Substitutions in a nanobody modelled against 5-formyltetrahydrofolate cyclo-ligase

The target was 5-formyltetrahydrofolate cyclo-ligase from Flavobacterium.

Target sequence: MRCTICLSKSRLRSNHNSIKMTDKNSLRALYKKKRLELTLAELTKANSRIFEQFQKIDFSECNLIHLYTPIAKWNEPDTVLLRDFLYAIGKRCATGIVVENSTEMQQVEIFHDTQFRKNNWDIPEPVEAKTIAVSEIDLVVVPLLCCDKEGNRVGYGKGFYDVFLRKCKPNVQAIGLSFFEPLREVISAEAHDVKLSGLLSPNQFYRF

Starting nanobody, numbered sequentially along the chain: EVQLVESGGGLVQAGGSLRLSCVASGIDIEDNLMAWYRQPPGNERDWVATIYYSNLWYADSVKGRFTVSRDNAKNTLYLQMNSLEPEDTATYYCWDASSHIWGQGTLVTVSS

Structure prediction before any mutation:
């Protein structure tokens, strides 16, 4: 790059400038494509390396951890191994169920043997799960497409996790999972956006 | 297909030691996250210890007294229990994370 020219060209010429790299819609399209292009072998290796980093987190102050339920067709980083590990070190886990016609999620407790069933939108949801209070959650594993080195993130554009994280207690840890490294450039942030506390990539755990 | 069989339970005096075994079939314990749990009479099942490759985790109540280990050649998980207390009385289970399979359990009774 070094060459960061203008958006003024009207043709196919693109001078991939910081404006284009910080445009959330362009980033969504790019990172959806990058995720879907990963082979099964690459996904398996990346998930294993993320799990290695996850094992190094100090959970001594955490009792209840929120995990998103991965949507397999979107190649989301795997949280099932994380759940099983957390259970196997004596922690409780929760996940969110989307409230119809809302940006809110109801939090429910999940266990190693919790059964999931796809809802009318083809999204897996726990079958018969006990509701828990958002204030009980100590750490949230946040789904995302990409993030920058300041903890700003690009999600799927619906705002569910920003709403959820604002309802969490002030000291909640918000940790993203990504197969990709944080961006060099800063993502533009809205006043209501909630920054990540850190990111787990296959290569390392970034603290922000 | 996956089967876990615990053994080595029994009656032991407070302050004594006991070693539990869990023989696995249908999985290779070397590559799996394996855990010990216990269920005191009339109570919920509680986590005890976990091993995954070279990493070990212990419940606070057993740290310094219990050691989890494995013998990959025998496909066997172990729990060495030292300085046993009456509070350690429980049925002990091994658990495999990948299959979510539990063993049948082995009873440990610690007499005062």
């Amino acid at each position: 790059m070094r060459c960061t020219i203008c958006l003024s060209k009207s043709r196919l010429r693109s001078n991939h400038n910081s404006i284009k790299m910080t445009d959330k819609n362009s980033l969504r399209a790019l990172y959806k494509k990058k995720r879907l292009e990963l082979t099964l072998a690459e996904l398996t290796k990346a998930n294993s390396r993320i799990f290695e980093q996850f094992q190094k987190i100090d959970f001594s102050e955490c009792n209840l951890i929120h995990l998103y339920t991965p949507i397999a067709k979107w190649n989301e980083p795997d949280t099932v191994l994380l759940r099983d590990f957390l259970y196997a070190i004596g922690k409780r886990c929760a996940t969110g169920i989307v409230v119809e016609n809302s940006t809110e999620m109801q939090q429910v407790e999940i266990f190693h043997d919790t059964q999931f069933r796809k809802n009318n939108w083809d999204i897996p949801e726990p079958v018969e799960a006990k509701t828990i209070a958002v204030s009980e959650i100590d750490l949230v594993v946040v789904p995302l497409l990409c993030c920058d080195k300041e903890g700003n993130r690009v999600g799927y554009g619906k705002g569910f996790y920003d709403v959820f994280l604002r309802k969490c207690k002030p000291n909640v840890q918000a940790i993203g999972l990504s197969f990709f490294e944080p961006l060099r450039e800063v993502i533009s942030a809205e006043a209501h956006d909630v920054k990540l506390s850190g990111l787990l990539s296959p290569n390392q755990f970034y603290r922000f | 297909e996956v089967q876990l069989v615990e053994s080595g339970g029994g009656l032991v005096q407070a302050g004594g030691s006991l070693r539990l075994s869990c023989v696995a079939s249908g999985i290779d314990i070397e590559d799996n996250l394996m855990a010990w749990y216990r269920q005191p009479p009339g109570n919920e099942r509680d986590w005890v210890a976990t091993i995954y490759y070279s990493n070990l985790w212990y419940a606070d109540s057993v740290k310094g007294r219990f050691t989890v280990s494995r013998d990959n050649a025998k496909n066997t998980l172990y729990l060495q229990m030292n300085s046993l207390e009456p509070e350690d009385t429980a049925t002990y289970y091994c658990w495999d994370a990948s299959s979510h399979i539990w063993g049948q359990g082995t009873l440990v009774t610690v007499s005062s």

All structures were computer-generated, and every effect on binding was predicted from them rather than measured.

1. D28T, in the nanobody's CDR1, left predicted affinity essentially unchanged. Neither aspartate nor threonine made lasting contact with the target, so the lost charge probably mattered little. The starting design remained the incumbent, the best so far and the basis for the next round.

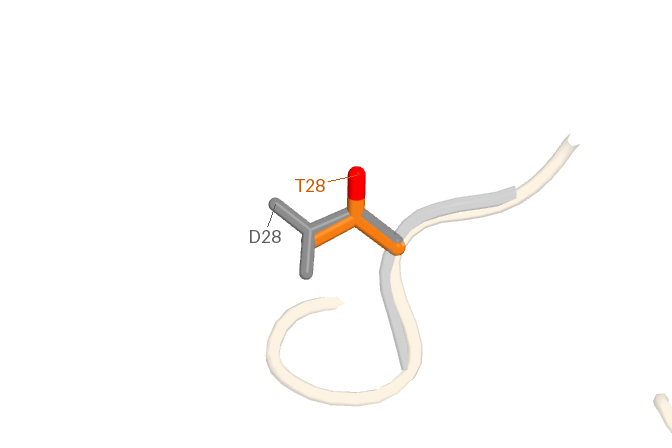
D28T, with no target residue near enough to draw; close-ups show old side chains in gray, new ones in orange and target residues in blue. In every panel, a dashed line is a polar contact in that particular model; the discussion ignores those that don't recur across predictions.

2. With L33F and A35M in CDR1 and A97K and H100D in CDR3, predicted binding was weaker, and the set was dropped. The variant could not be placed reliably. In the incumbent, L33 lay against the target's helical F85 and A88, while A35 and A97 grazed target A88 and D84, respectively. Larger side chains may have crowded this helix. H100 had hydrogen-bonded to target D84, which an aspartate might instead repel.

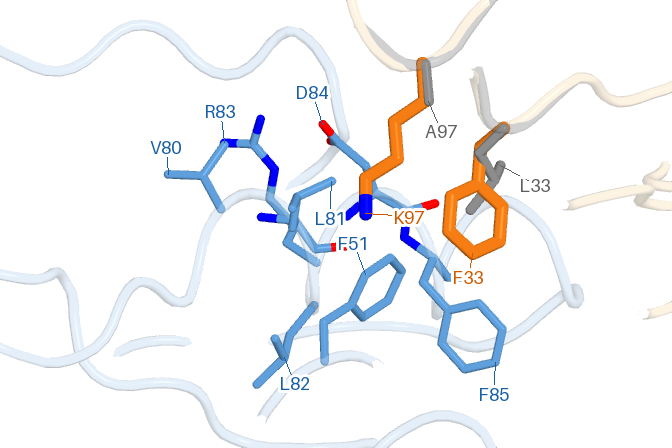
L33F and A97K, drawn on the incumbent's pose near target F51, D84 and F85.

3. Y52F and W57V in CDR2, together with A97V, made predicted affinity fall sharply and were discarded. No dependable pose emerged. Y52 had rested on target F51 and Q55, and W57 had covered target F85 and I89. Valine offers far less surface to that hydrophobic pair, a plausible cause that could not be separated from the other substitutions.

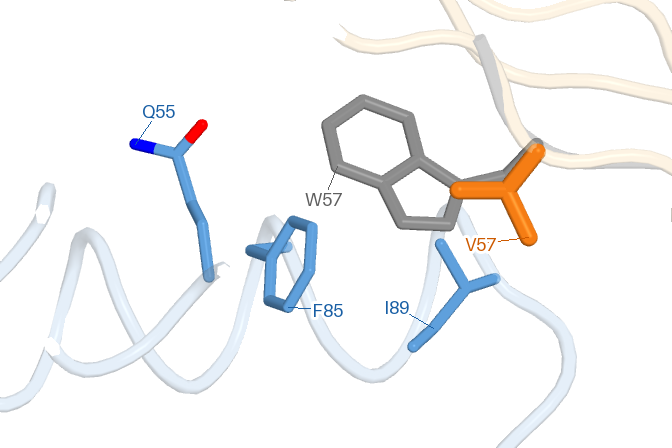
W57V, drawn on the incumbent's pose with target Q55, F85 and I89.

4. The variant carrying L33I, W57L and W95Y was predicted to bind much more weakly, and the incumbent stood. Its position on the target was uncertain. W95, in CDR3, had touched target Y87, A88 and H112. Although the replacements were broadly conservative, shrinking both tryptophans and moving the branch point at 33 may have spoiled a close fit.

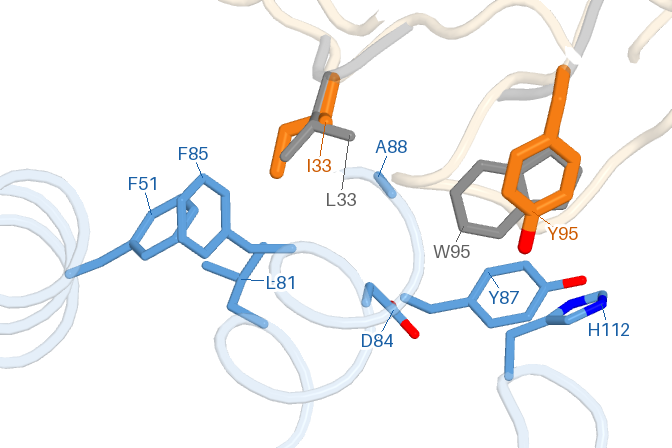
W95Y and L33I, drawn on the incumbent's pose near target F85, Y87, A88 and H112.

5. I29L, in CDR1, made no appreciable difference to predicted affinity and was not kept. Neither isomer engaged the target. The nanobody's L33 gained a contact with target D84, without evident benefit.

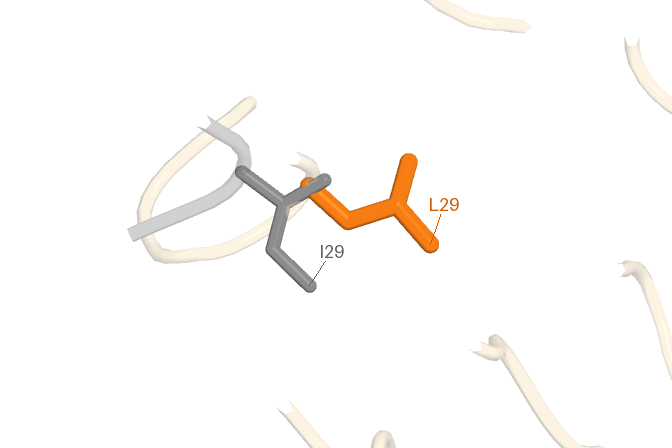
I29L, with no target residue close enough to show.

6. After Y52H, predicted affinity rose, and this variant became the incumbent. Histidine kept tyrosine's contact with target F51 and formed a hydrogen bond to target Q55. Meanwhile, the nanobody's N55 lost its own bond to Q55, and H100 lost one to the backbone of target H112. In this setting, a compact ring with polar nitrogens may have suited the neighbouring aromatic and amide groups better.

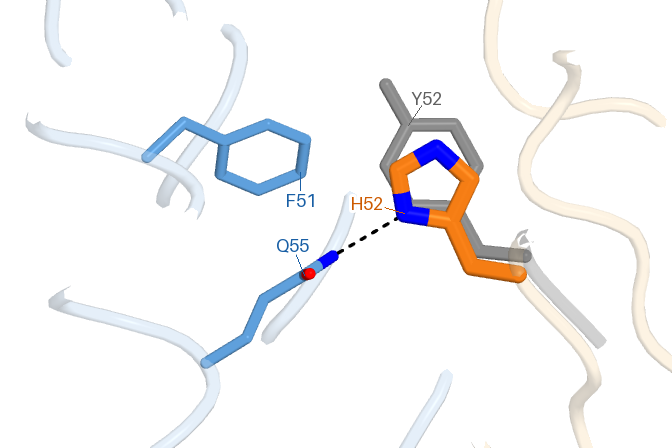
Y52H beside target F51 and Q55.

7. Combining D31T, N32R, H52Y and S99A lowered predicted affinity, so the incumbent was retained. Positions 31 and 32 in CDR1 and 99 in CDR3 had no stable target contact before or after. Tyrosine gave up histidine's hydrogen bond to target Q55, although nanobody N55 recovered its bond and L33 reached target D84. The reversal at 52 was the likeliest cause, given round 6.

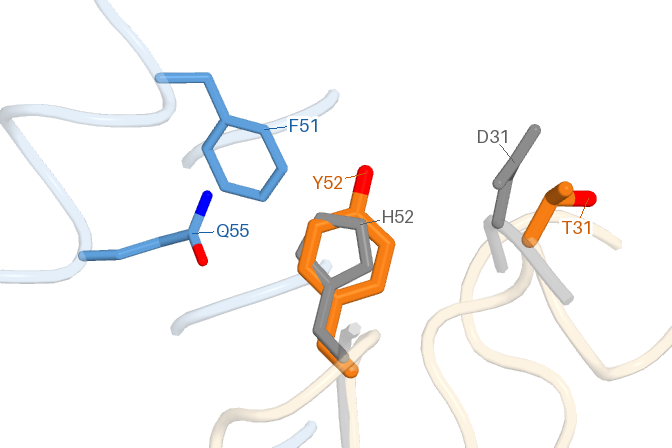
H52Y and D31T, with target F51 and Q55.

8. With T50S and Y53G in CDR2 and S98T and S99D in CDR3, the nanobody was predicted to bind more tightly, and all four were carried forward. Serine preserved threonine's hydrogen bond to the backbone of target A88 but lost its packing against that residue. The other positions stayed clear of the target. These contacts did not explain the gain.

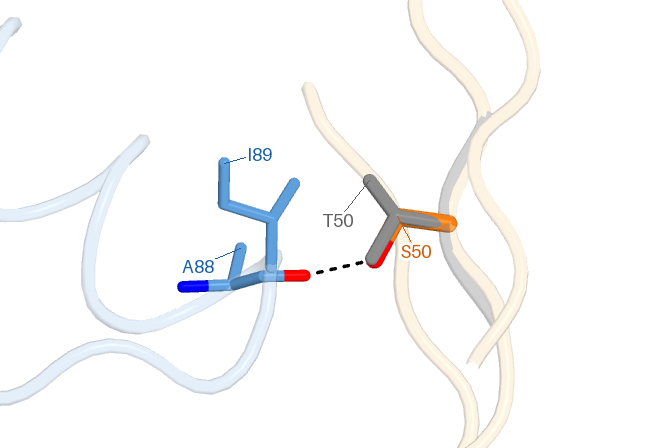
T50S beside target A88 and I89.

9. H52Y alone made predicted binding much weaker and was rejected. Tyrosine still lay against target F51 and Q55, but the hydrogen bond from position 52 disappeared with no compensating contact elsewhere. This supported the inference that polar pairing with Q55 mattered.

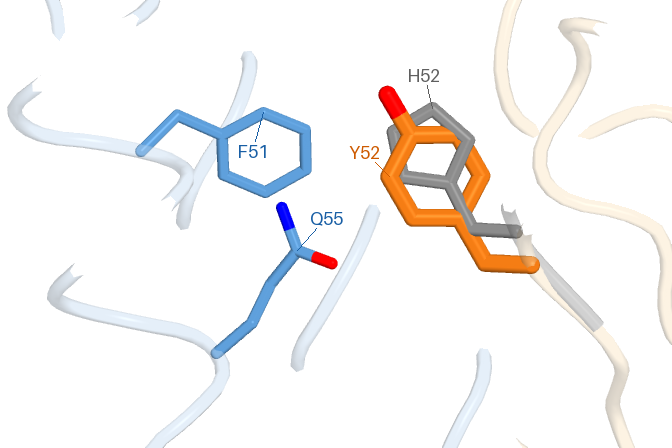
H52Y beside target F51 and Q55.

10. Predicted affinity was lower with H100N, which was not adopted. Histidine had leaned on target D84 and hydrogen-bonded to it, whereas the smaller asparagine only brushed H112 in a target loop. Leaving the carboxylate without this partner probably accounted for the loss.

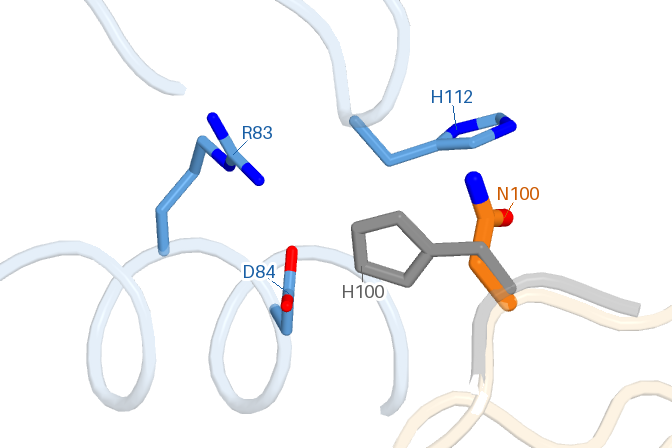
H100N with target R83, D84 and H112.

11. D28T, S50T, H52Y and T98S together weakened predicted binding, leaving the incumbent in place. Threonine at 50 kept the backbone bond to target A88 and added packing against A88 and I89, while positions 28 and 98 made no lasting contact. Tyrosine again lacked histidine's bond to target Q55, which may have outweighed the added packing.

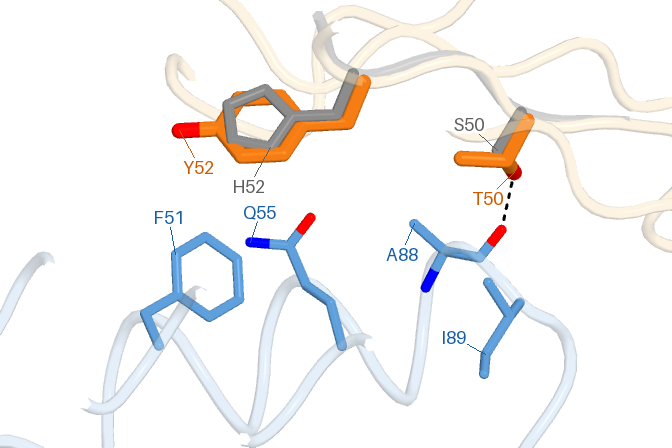
H52Y and S50T with target F51, Q55, A88 and I89.

12. When N32K, S50T, T98K and H100R were introduced, predicted affinity fell, and the set was discarded. Neither lysine engaged the target, and T50 again met target A88 and I89. R100 replaced histidine's contacts with a salt bridge to target D84 and a hydrogen bond to the H112 backbone, but also approached target R83. Repulsion between the arginines may have offset the salt bridge.

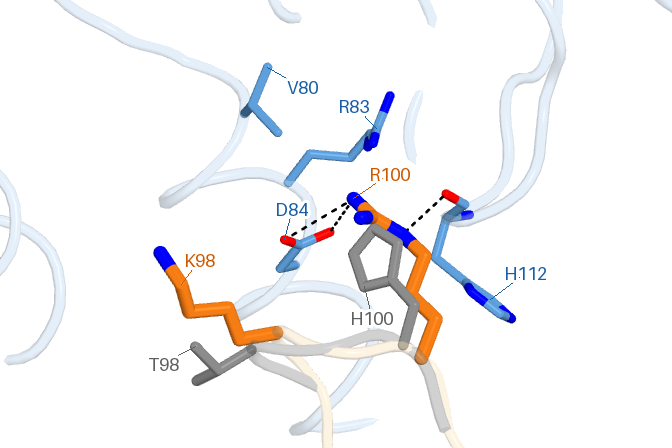
H100R and T98K with target V80, R83, D84 and H112.

13. L33P, A35G, H52V and A97P produced a steep fall in predicted affinity and were not retained. The model found no convincing placement. All four original residues had touched the target, at F51, Q55, D84, F85 or A88. Valine could not reproduce histidine's hydrogen bond, and two prolines and a glycine may have disturbed the backbone supporting the binding face.

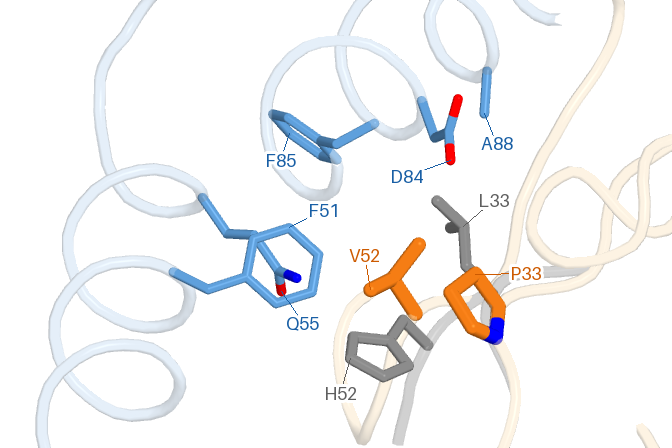
H52V and L33P, drawn on the incumbent's pose with target F51, Q55, F85 and A88.

14. Predicted binding was far weaker with L33I, H52Y, W57F and T98K, and the incumbent was kept. No trustworthy pose was obtained. W57 had spanned target Q55, F85 and I89, an area phenylalanine might cover less fully. However, H52Y alone had been very costly in round 9, so the roles of positions 33 and 57 remained uncertain.

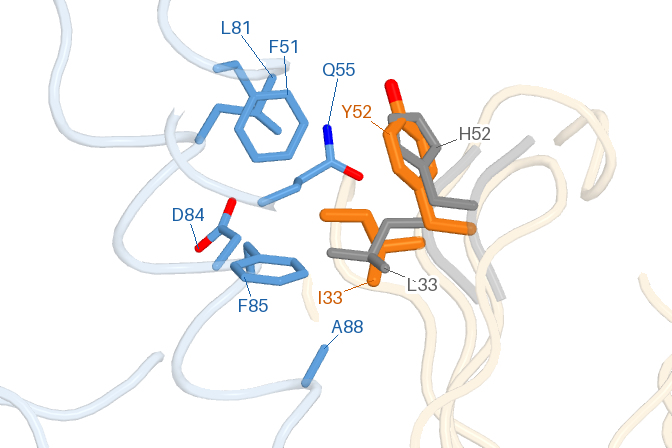
L33I and H52Y with target F51, Q55, F85 and A88.

15. N32K, S50T and H100N gave higher predicted affinity and a new incumbent. K32 stayed off the target, while T50 added contact with target A88 and I89 to its backbone hydrogen bond. N100 gave up target D84 and settled against H112. Elsewhere, the nanobody's L33 reached target F51 and D84, and A97 rested on target A88. Since H100N alone had lowered predicted affinity, its effect apparently depended on, or was outweighed by, its companions, perhaps through this broader packing.

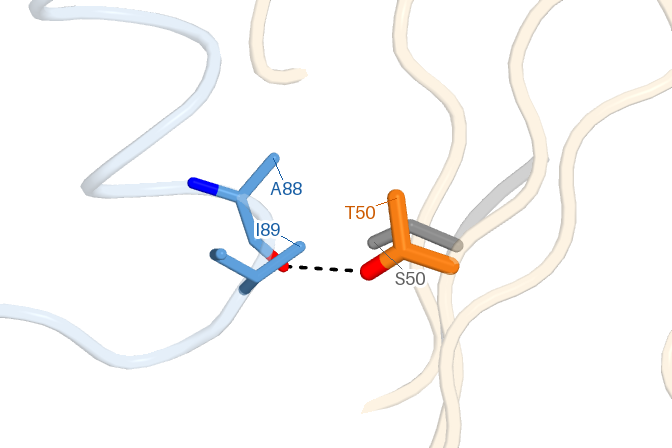
S50T beside target A88 and I89.

16. With D28T, H52Y, L56T and T98N, predicted binding was stronger, and all four entered the incumbent. T28 and the CDR2 residue T56 made no stable contact. N98 hydrogen-bonded to target D84, which threonine had only skimmed. Y52 lay against target F51 and Q55 without histidine's hydrogen bond, but nanobody N55 bonded to Q55 instead, and L33 lost contact with F51. A new partner for D84 was a plausible source of the gain, though it was not isolated here.

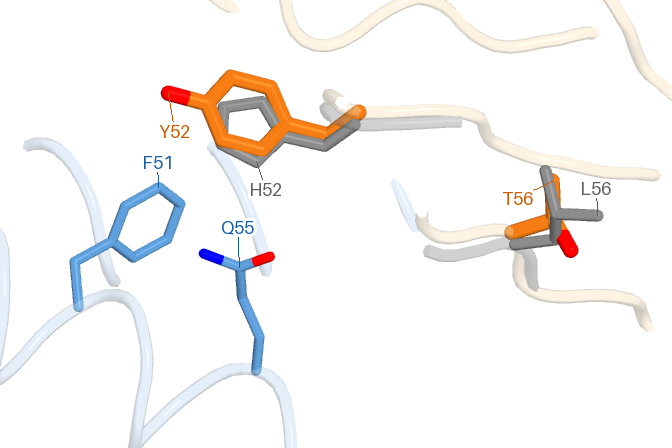
H52Y and L56T, with target F51 and Q55.

17. G53Y, N98T, D99G and N100H lowered predicted affinity greatly and were rejected. Positions 53 and 99 remained out of contact, and T98 lost asparagine's bond to target D84. H100 bonded to both D84 and the target H112 backbone, and framework W47 gained packing against target A88. However, L33 lost A88, and the A97 backbone lost a hydrogen bond to H112. Bonding D84 from position 100 apparently could not compensate for the combined changes.

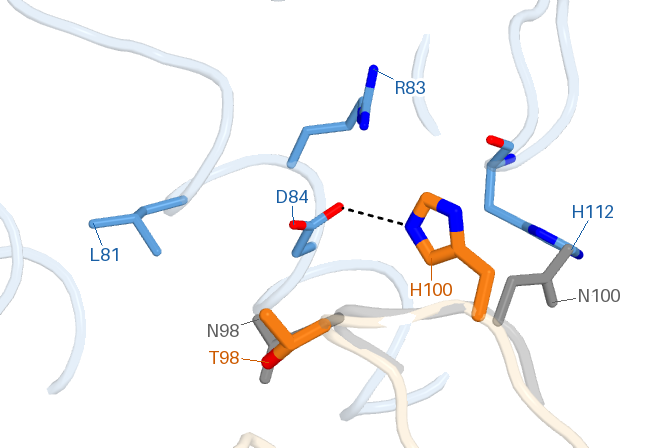
N100H and N98T with target L81, R83, D84 and H112.

18. With N98H alone, the nanobody was predicted to bind far more weakly, and the incumbent stood. Histidine only grazed target L81, D84 and H112, and the hydrogen bond to D84 was lost. Asparagine's small amide probably reached the carboxylate in a geometry the ring could not match.

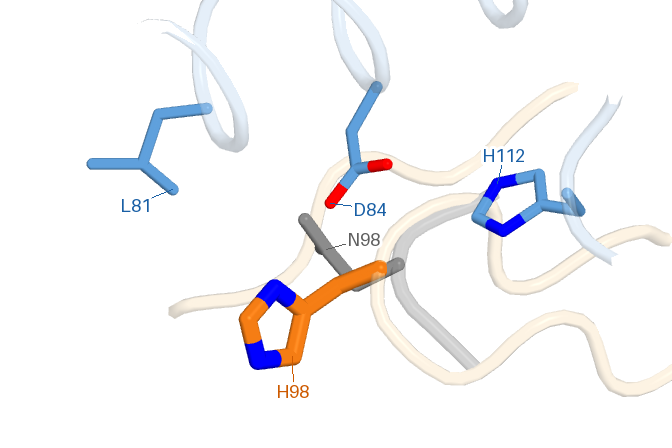
N98H with target L81, D84 and H112.

The best design overall came from round 16. It had a confidently modelled interface and much higher predicted affinity than the start, from which it differed by D28T, N32K, Y53G, L56T, S98N, S99D and H100N.

Final nanobody: EVQLVESGGGLVQAGGSLRLSCVASGITIEDKLMAWYRQPPGNERDWVATIYGSNTWYADSVKGRFTVSRDNAKNTLYLQMNSLEPEDTATYYCWDANDNIWGQGTLVTVSS

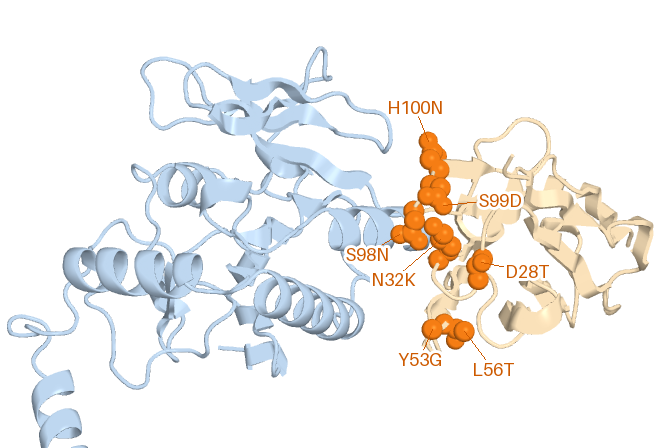
The final complex, with the target in pale blue, the nanobody in pale orange and side chains that differ from the start as orange spheres.

The predictions favored hydrophobic coverage of the target's helical F85, Y87, A88 and I89, supplied by the nanobody's L33, W47, W57 and W95, with a small alanine at 97. Hydrogen bonds anchored this surface, from framework Y37 to the backbone of target Y87 and G90, and from W47 and T50 to that of A88. Serine also supplied the bond at 50.

At the polar edges, the predictions favored a ring at nanobody position 52 against target F51, with a hydrogen bond to target Q55 from either H52 or N55. Histidine was preferred in the direct comparisons, although the best design carried tyrosine. Target D84 was served by H100 early on and by N98 in the best design, where N100 and the A97 backbone engaged target H112.

The clearest change to avoid was removing a hydrogen bond to target D84 or Q55 without compensation. Smaller residues at nanobody positions 57 and 95, replacements for L33 or A97, and charged residues at 100 also accompanied weaker predicted binding, although each was tested only in combination.